Designing a minibinder against a LysR family transcriptional regulator

The target is a LysR family transcriptional regulator from Gammaproteobacteria.

Target sequence: MKTDLNDLYYFVKVVQHGGFASASREIDIPKSKLSRRILLLEERLGVRLINRNTRQFDVTELGREYYHQCQNMILGAEAAQQVIERNQAEPCGAV

Starting binder sequence: SEQEKLLKEALEKIKKDPEKMAEKAYENVKGDDDYPDPIVIAIKKIYYSFKKGKKKLAKKYIKKLEKLAYKDPQFFLYLFIYD

Backbone model:
């Protein structure tokens, strides 16, 4: 399976913020892009992650499990970035 | 079906106040250049047609949007009904 990691990030943010509109505002990505990318992700995976036929935001049971694993990926990427930022923020002084 | 019921509801709302619905839908697609999506393109064309005072042109693109909604109902519903 080839999956664009940005789609996992978009999915995490949509679930984390409880909706496409909220996530769109938080990460400054058009709602149409979030919606399309997640629909394409679902098609590629062959599963539903977000429930259909409801007006309210709702995540499938499989979608909640997938979210938790994708969160681990995002946390790992953030931790990797933190290593770099700490190195830049801790200058080695000759004192 | 629930999907078809929601499609008809959304399309009726567009017919009732197409300029207001175009403005609302435009906020969901503004800045989306990721892919030449036919629904995104149609919404932008409807919005700009109304802004230029070209109501007949806007109605032409609304008819196109209606056909596209039945071809891609889940994406259409995310822009007009679903959160």
């Amino acid at each position: 399976m080839k999956t664009d990691l940005n789609d996992l990030y978009y999915f995490v943010k949509v679930v984390q913020h409880g909706g496409f509109a909220s996530a769109s505002r938080e990460i400054d990505i058009p709602k149409s892009k979030l919606s399309r990318r997640i629909l394409l992700l679902e098609e590629r995976l062959g599963v539903r992650l977000i429930n259909r036929n409801t007006r309210q935001f709702d995540v499938t049971e499989l979608g909640r499990e997938y979210y938790h694993q994708c969160q681990n990926m995002i946390l790992g990427a953030e931790a990797a970035q933190q290593v770099i930022e700490r190195n830049q923020a801790e200058p080695c002084g000759a004192v | 079906s629930e999907q078809e019921k929601l499609l008809k509801e959304a399309l009726e709302k567009i017919k009732k106040d197409p300029e207001k619905m175009a403005e609302k839908a435009y906020e969901n697609v503004k800045g989306d250049d990721d892919y030449p999506d036919p629904i995104v393109i149609a919404i932008k064309k409807i919005y700009y047609s109304f802004k230029k005072g070209k109501k007949k042109l806007a109605k032409k693109y609304i008819k196109k949007l209606e056909k596209l909604a039945y071809k891609d109902p889940q994406f259409f519903l995310y822009l007009f009904i679903y959160d």

Every structure and binding effect described here is a computer prediction, not a measurement.

Trial 1. How does the starting binder fare with asparagine in place of Asp34, leucine in place of Gln74 and aspartate in place of Phe75?

Prediction: It underperforms in silico. Originally, the binder's loop residue Asp34 forms a salt bridge with target Lys33, while Gln74 and Phe75 in helix 5 rest against target Leu39. The variant has no reliable pose, perhaps because it loses that bridge and brings a charge near the leucine. The starting binder remains the working design.

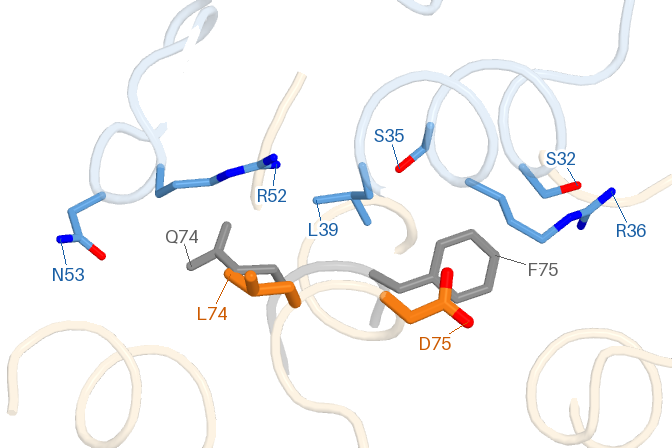
Aspartate in place of Phe75 and leucine in place of Gln74, with old side chains gray, new ones orange and target residues, including Arg36, Leu39 and Arg52, blue. Each close-up shows one of several predicted models, with close polar atoms joined by dashes; the discussion ignores those that don't recur across predictions.

Trial 2. What follows from giving the binder alanine in place of Glu9, phenylalanine in place of Asp32 and leucine in place of Phe75?

Prediction: Affinity is expected to fall sharply, and the complex becomes uncertain. Alanine cannot keep Glu9's salt bridge to target Arg55, and a phenyl ring cannot reproduce the hydrogen bonds from loop residue Asp32 to target Ser32 and the Lys33 backbone.

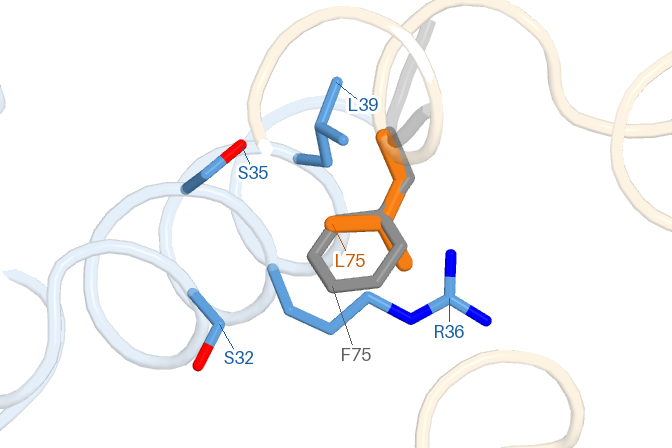
Leucine in place of Phe75, with target Ser32, Ser35, Arg36 and Leu39.

Trial 3. What if the binder has tyrosine in place of both Asn28 and Val29, and glutamate in place of Phe75?

Prediction: This variant greatly underperforms in silico. In the working design, Asn28 and Val29 hold helix 2 against the target's Lys31 and Ser32 segment. Added rings might crowd it, and glutamate may suit target Leu39 poorly, but no dependable pose emerges to show either.

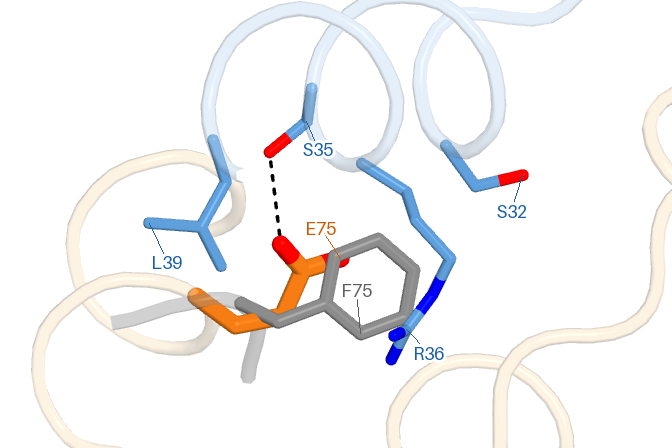
Glutamate in place of Phe75, with target Ser32, Ser35, Arg36 and Leu39.

Trial 4. How does the binder respond to tyrosine in place of Asn28 and tryptophan in place of both Asp37 and Asp83?

Prediction: The edits are expected to reduce affinity greatly. Before them, Asp37 pairs with target Arg36, and terminal Asp83 hydrogen bonds to the backbone of target Ala21. The new contacts are uncertain, but bulky neutral rings seem poor substitutes for these small acids.

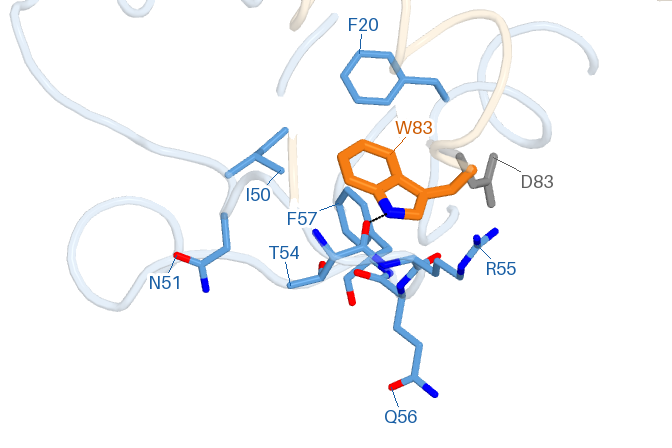
Tryptophan in place of Asp83, with target Phe20, Ile50, Arg55 and Phe57.

Trial 5. What comes of isoleucine in place of the binder's Asp32, asparagine in place of Val40 and glutamine in place of Asp72?

Prediction: The design underperforms by a wide margin in silico and cannot be placed reliably. It gives up Asp32's hydrogen bonding side chain and the charge that pairs Asp72 with target Arg36. Val40, in helix 3, only grazes target Ser32, so any effect there may be indirect.

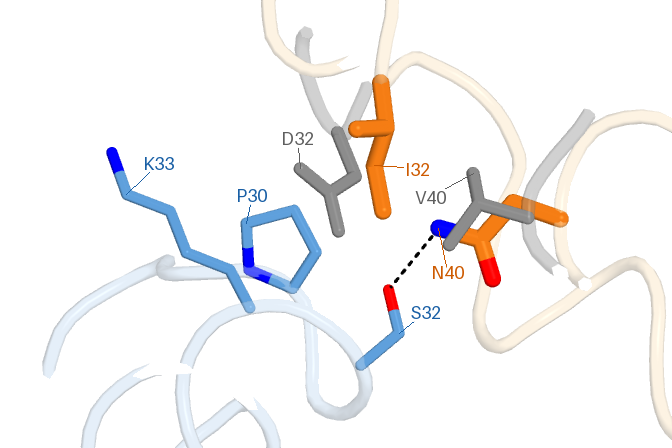
Isoleucine in place of Asp32 and asparagine in place of Val40, with target Pro30, Ser32 and Lys33.

Trial 6. What if the binder has phenylalanine in place of Leu6, proline in place of Phe75 and leucine in place of Tyr78?

Prediction: The edits are expected to enhance affinity greatly, and all three enter the working design. In helix 1, Leu6 scarcely reaches target Arg55, whereas Phe6 lies against target Asn53, Thr54 and Arg55. Leu78 keeps the tyrosine's packing against target Phe20, Ser35 and Leu39, loses its hydrogen bonds and now leans on target Arg52. Pro75 retains only target Leu39 from Phe75's contacts, and binder Asp32 and Asp34 gain salt bridges to target Arg36. A better nonpolar fit may explain the gain, though no single edit can be credited.

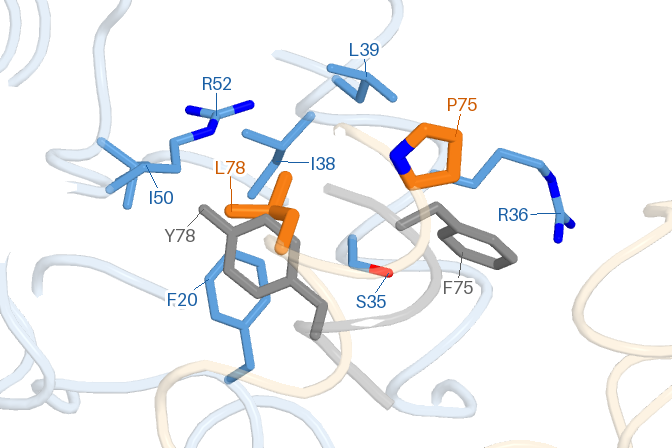
Leucine in place of Tyr78 and proline in place of Phe75, with target Phe20, Ser35, Leu39 and Arg52.

Trial 7. How does the binder fare with arginine in place of Lys30, asparagine in place of Leu78 and alanine in place of Leu79?

Prediction: It underperforms the working design in silico. Asn78 hydrogen bonds to target Ser35 but abandons target Phe20 and Leu39, while Ala79 loses Leu79's hold on target Lys31 and Ser32. Binder position 30 stays peripheral, so reduced packing by helix 5 is the likelier cause.

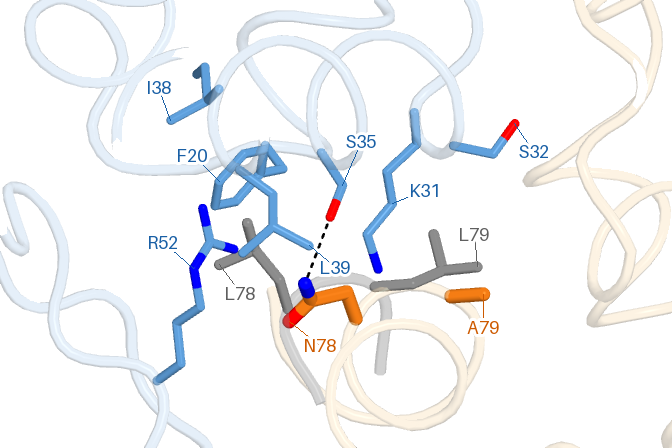
Asparagine in place of Leu78 and alanine in place of Leu79, with target Phe20, Lys31, Ser35 and Leu39.

Trial 8. What follows from tyrosine in place of the binder's Leu79, phenylalanine in place of Ile81 and leucine in place of Tyr82?

Prediction: A large reduction in affinity is expected. In the binder's tail, Tyr82 spreads across target Phe20, Ile50 and Arg55 through Phe57, but Leu82 packs only against Arg55. Phe81 loses Ile81's contact with target Arg52, and Tyr79 keeps target Ser32 but not Lys31. Shape appears to matter as well as hydrophobicity.

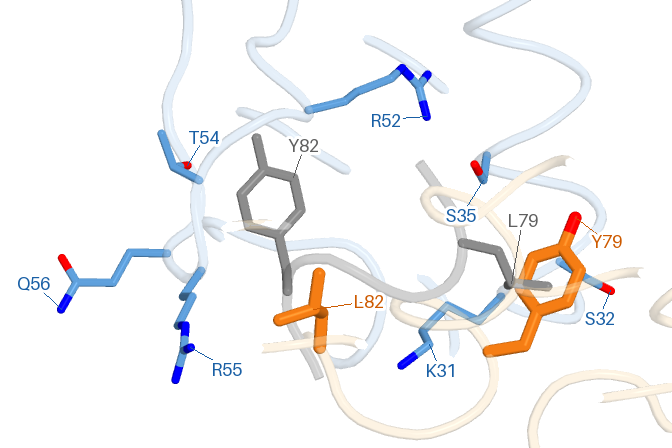
Leucine in place of Tyr82 and tyrosine in place of Leu79, with target Lys31, Ser32 and Arg55.

Trial 9. What if the binder carries glutamate in place of Gln3 and glutamine in place of both Leu78 and Tyr82?

Prediction: In silico, the variant underperforms. Glu3 loses Gln3's contact with target Arg52 despite its complementary charge. Gln78 hydrogen bonds to that arginine but leaves target Leu39, and Gln82 keeps a bond to the backbone of target Asn51 without the ring's packing. Polar bonds apparently fail to repay the lost nonpolar contact.

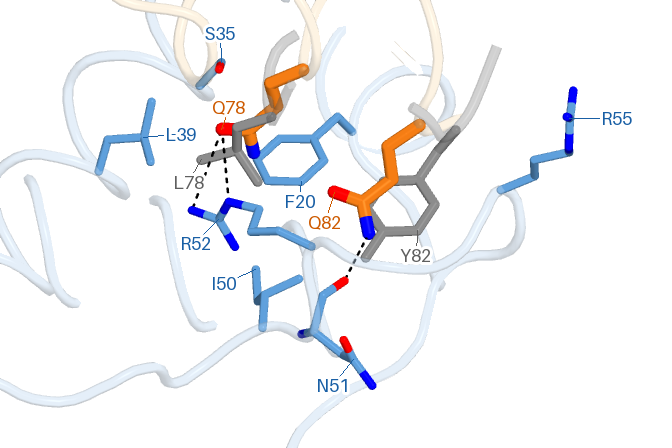
Glutamine in place of Tyr82 and Leu78, with target Phe20, Leu39, Asn51 and Arg52.

Trial 10. How does the binder respond to leucine in place of Phe6, aspartate in place of Tyr35 and tyrosine in place of Leu78?

Prediction: It underperforms markedly in silico, with no trustworthy pose. Positions 6 and 78 revert to their starting residues, and the loop loses the Tyr35 ring that rests on target Arg36. Undoing part of trial 6 plausibly contributes, but cannot be separated from the loop edit.

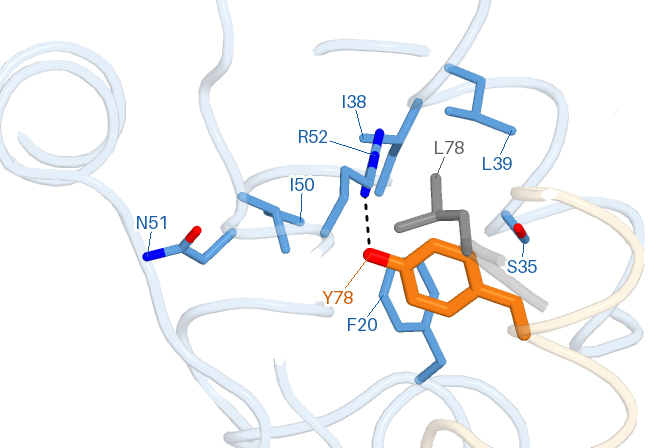
Tyrosine in place of Leu78, with target Phe20, Leu39, Ile50 and Arg52.

Trial 11. What comes of glutamate in place of the binder's Gln3, leucine in place of Phe6 and lysine in place of Asn28?

Prediction: These edits are expected to reduce affinity. Helix 1 seems to loosen, since Glu3 makes no lasting contact and Leu6 merely brushes target Arg55. Lys28 preserves Asn28's backbone bonds but sets a positive charge beside target Lys31, which may repel it.

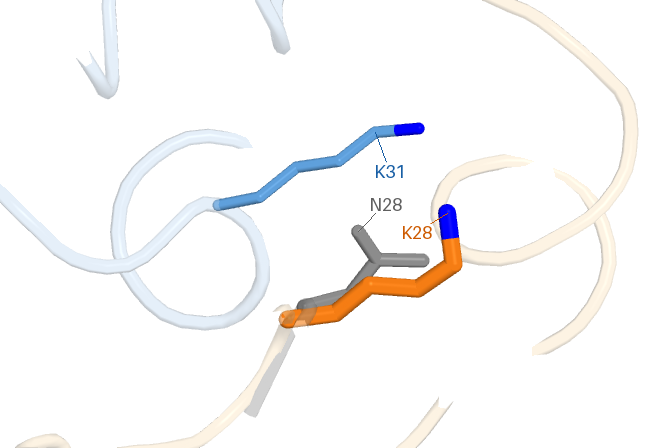
Lysine in place of Asn28, with target Lys31.

Trial 12. How does the binder fare with tryptophan in place of both Glu9 and Asn28, and methionine in place of Ile81?

Prediction: It outperforms in silico and becomes the working design, with all three edits. Trp9 trades a salt bridge with target Arg55 for packing against it, and Trp28 preserves the backbone bonds to target Lys31 and Ser32. Whereas Ile81 rests on target Arg52, Met81 reaches target Ile50 and Phe57, a nonpolar patch that may suit its flexible chain. Binder Tyr82 leaves target Phe20 and Ile50 and pairs its backbone with that of target Arg55 and Phe57. This rearranged tail may help, although the edits are not tested separately.

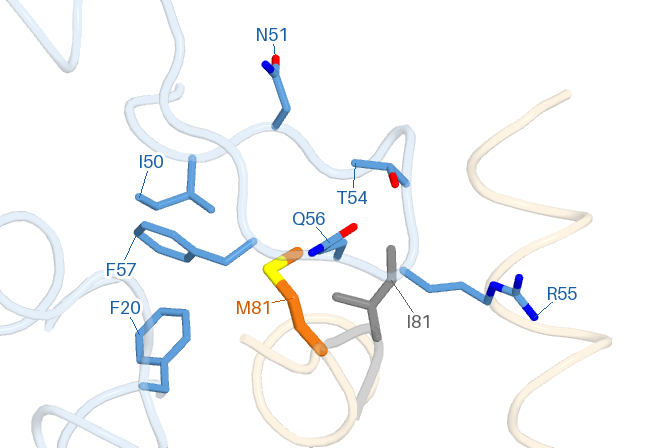
Methionine in place of Ile81, with target Phe20, Ile50 and Phe57.

Trial 13. What if the binder has leucine in place of Asp32, tryptophan in place of Gln74 and glutamate in place of Leu78?

Prediction: Expected affinity drops steeply, and the binding arrangement is unresolved. Leucine cannot maintain Asp32's polar links to target Ser32, Lys33 and Arg36, and tryptophan replaces a hydrogen bonding partner of target Arg52. Glu78 would put a charge among target Phe20, Leu39 and Ile50, probably at a cost.

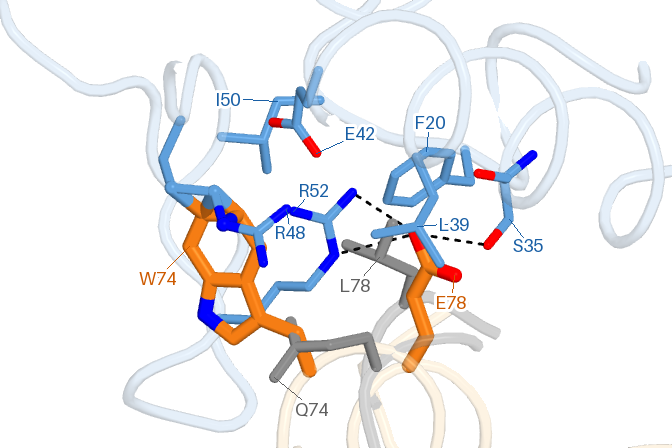
Glutamate in place of Leu78 and tryptophan in place of Gln74, with target Phe20, Leu39, Ile50 and Arg52.

Trial 14. What follows from asparagine in place of the binder's Asp32 and isoleucine in place of both Leu78 and Met81?

Prediction: The design greatly underperforms in silico. Asn32 only rests on target Ser32, without the aspartate's hydrogen bonds or salt bridge. Neither isoleucine retains target Ile50, Ile78 also loses target Leu39, and binder Trp28 loses its backbone pairing. Even conservative changes in charge and branching seem able to disturb this interface when combined.

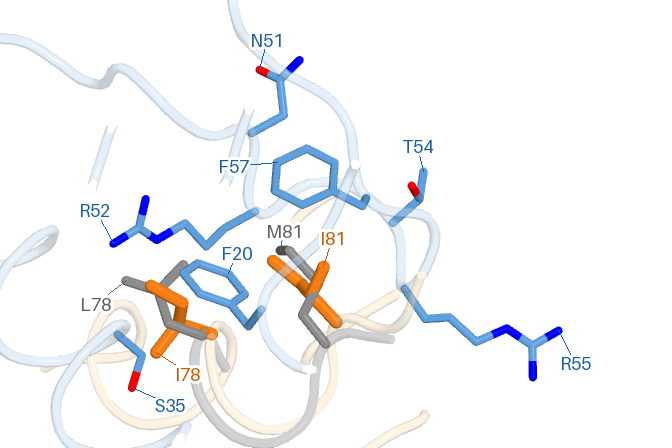
Isoleucine in place of Met81 and Leu78, with target Phe20, Ser35, Arg52 and Phe57.

Trial 15. How does the binder respond to asparagine in place of Asp32, isoleucine in place of Leu79 and glutamate in place of Asp83?

Prediction: The combination is expected to reduce affinity strongly. In the working design, Asp83 hydrogen bonds to the target backbone from Phe20 through Ser22, a geometry that longer glutamate may miss. Asp32's charge also disappears, and the side chain facing target Lys31 and Ser32 changes shape. Without a credible new pose, the cause stays open.

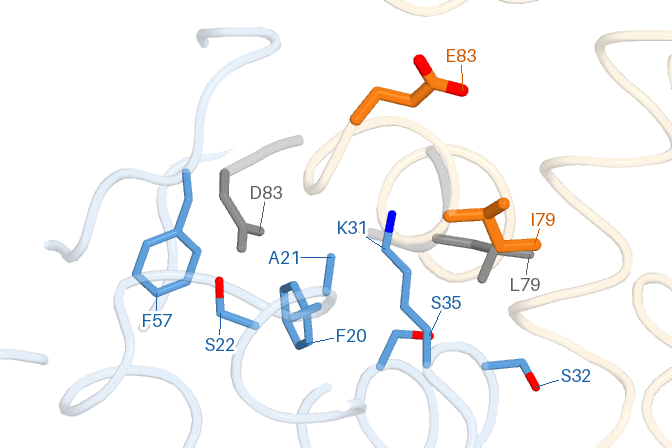
Glutamate in place of Asp83 and isoleucine in place of Leu79, laid onto the earlier design's pose, with target Phe20, Ala21, Ser22 and Lys31.

Trial 16. What comes of methionine in place of the binder's Val29, glutamate in place of Asp34 and glycine in place of Leu79?

Prediction: This variant underperforms heavily in silico, and its placement is uncertain. Before editing, Val29 and Leu79 both touch target Ser32, and Asp34 pairs with target Lys33. Glutamate keeps the charge with a longer reach, while glycine removes a packing side chain and may destabilize helix 5.

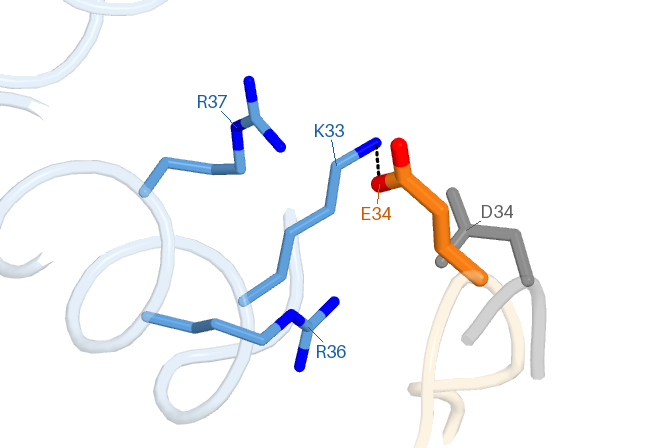
Glutamate in place of Asp34, with target Lys33, Arg36 and Arg37.

Trial 17. What if the binder carries histidine in place of Phe6, tryptophan in place of Phe80 and tyrosine in place of Asp83?

Prediction: Much lower affinity is expected. His6 keeps contact with target Thr54 and Arg55 and adds a bond to the backbone of target Arg52, while position 80 has little contact to lose. Tyr83 forfeits the aspartate's hydrogen bond network and only skims target Arg55, a plausible but unisolated cause.

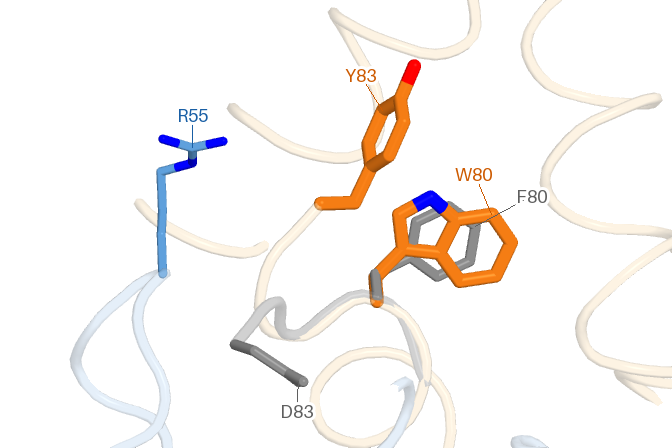
Tyrosine in place of Asp83 and tryptophan in place of Phe80, with target Arg55 and the old binder laid onto the new pose.

Trial 18. How does the binder fare with aspartate in place of Tyr35 and tyrosine in place of both Met81 and Asp83?

Prediction: It underperforms severely in silico, yielding no convincing complex. The edits replace Tyr35 at target Arg36, Met81 at target Ile50 and Phe57, and Asp83 at target Phe20 through Ser22. Disturbing the loop and tail together may account for the decline.

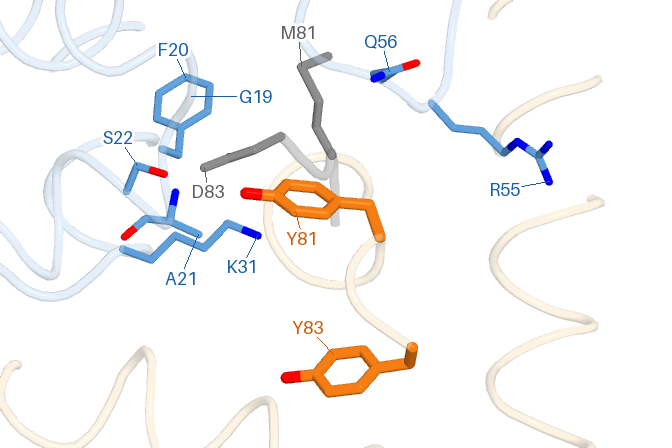
Tyrosine in place of Met81 and Asp83, laid onto the earlier design's pose, with target Phe20, Ser22, Lys31 and Gln56.

The best design overall comes from trial 12 and greatly outperforms the starting binder in silico. It carries forward Phe6, Pro75 and Leu78 from trial 6 and adds Trp9, Trp28 and Met81.

Final binder sequence: SEQEKFLKWALEKIKKDPEKMAEKAYEWVKGDDDYPDPIVIAIKKIYYSFKKGKKKLAKKYIKKLEKLAYKDPQPFLLLFMYD

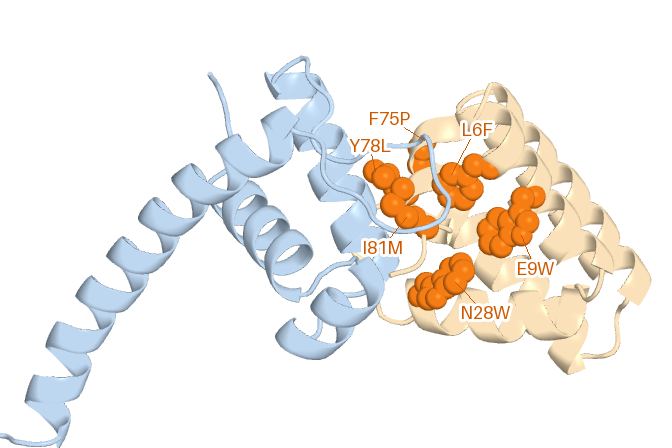
The whole final complex, with the target pale blue, the binder pale orange and side chains that differ from the start as orange spheres.

The predictions favor a binder that covers the target's nonpolar patch of Phe20, Leu39, Ile50 and Phe57 with well-fitted aliphatic side chains, here Pro75, Leu78 and Met81. They also favor aromatic residues at binder positions 6 and 9 against target Arg55, with Leu79 and the backbone of position 28 holding target Lys31 and Ser32. Binder Tyr82 supplies backbone pairing with target Arg55 and Phe57.

At the polar sites, the predictions favor aspartates: binder Asp32, Asp34 and Asp37 facing target Lys33 and Arg36, and binder Asp83 at the target backbone from Phe20 through Ser22. Because edits come in groups, each preference is an inference. On that basis, the changes to avoid in the binder are removing the charge at 32, enlarging 83, making 78 polar or aromatic, shrinking 79, and placing an acid at 35 or 75 or a positive charge at 28.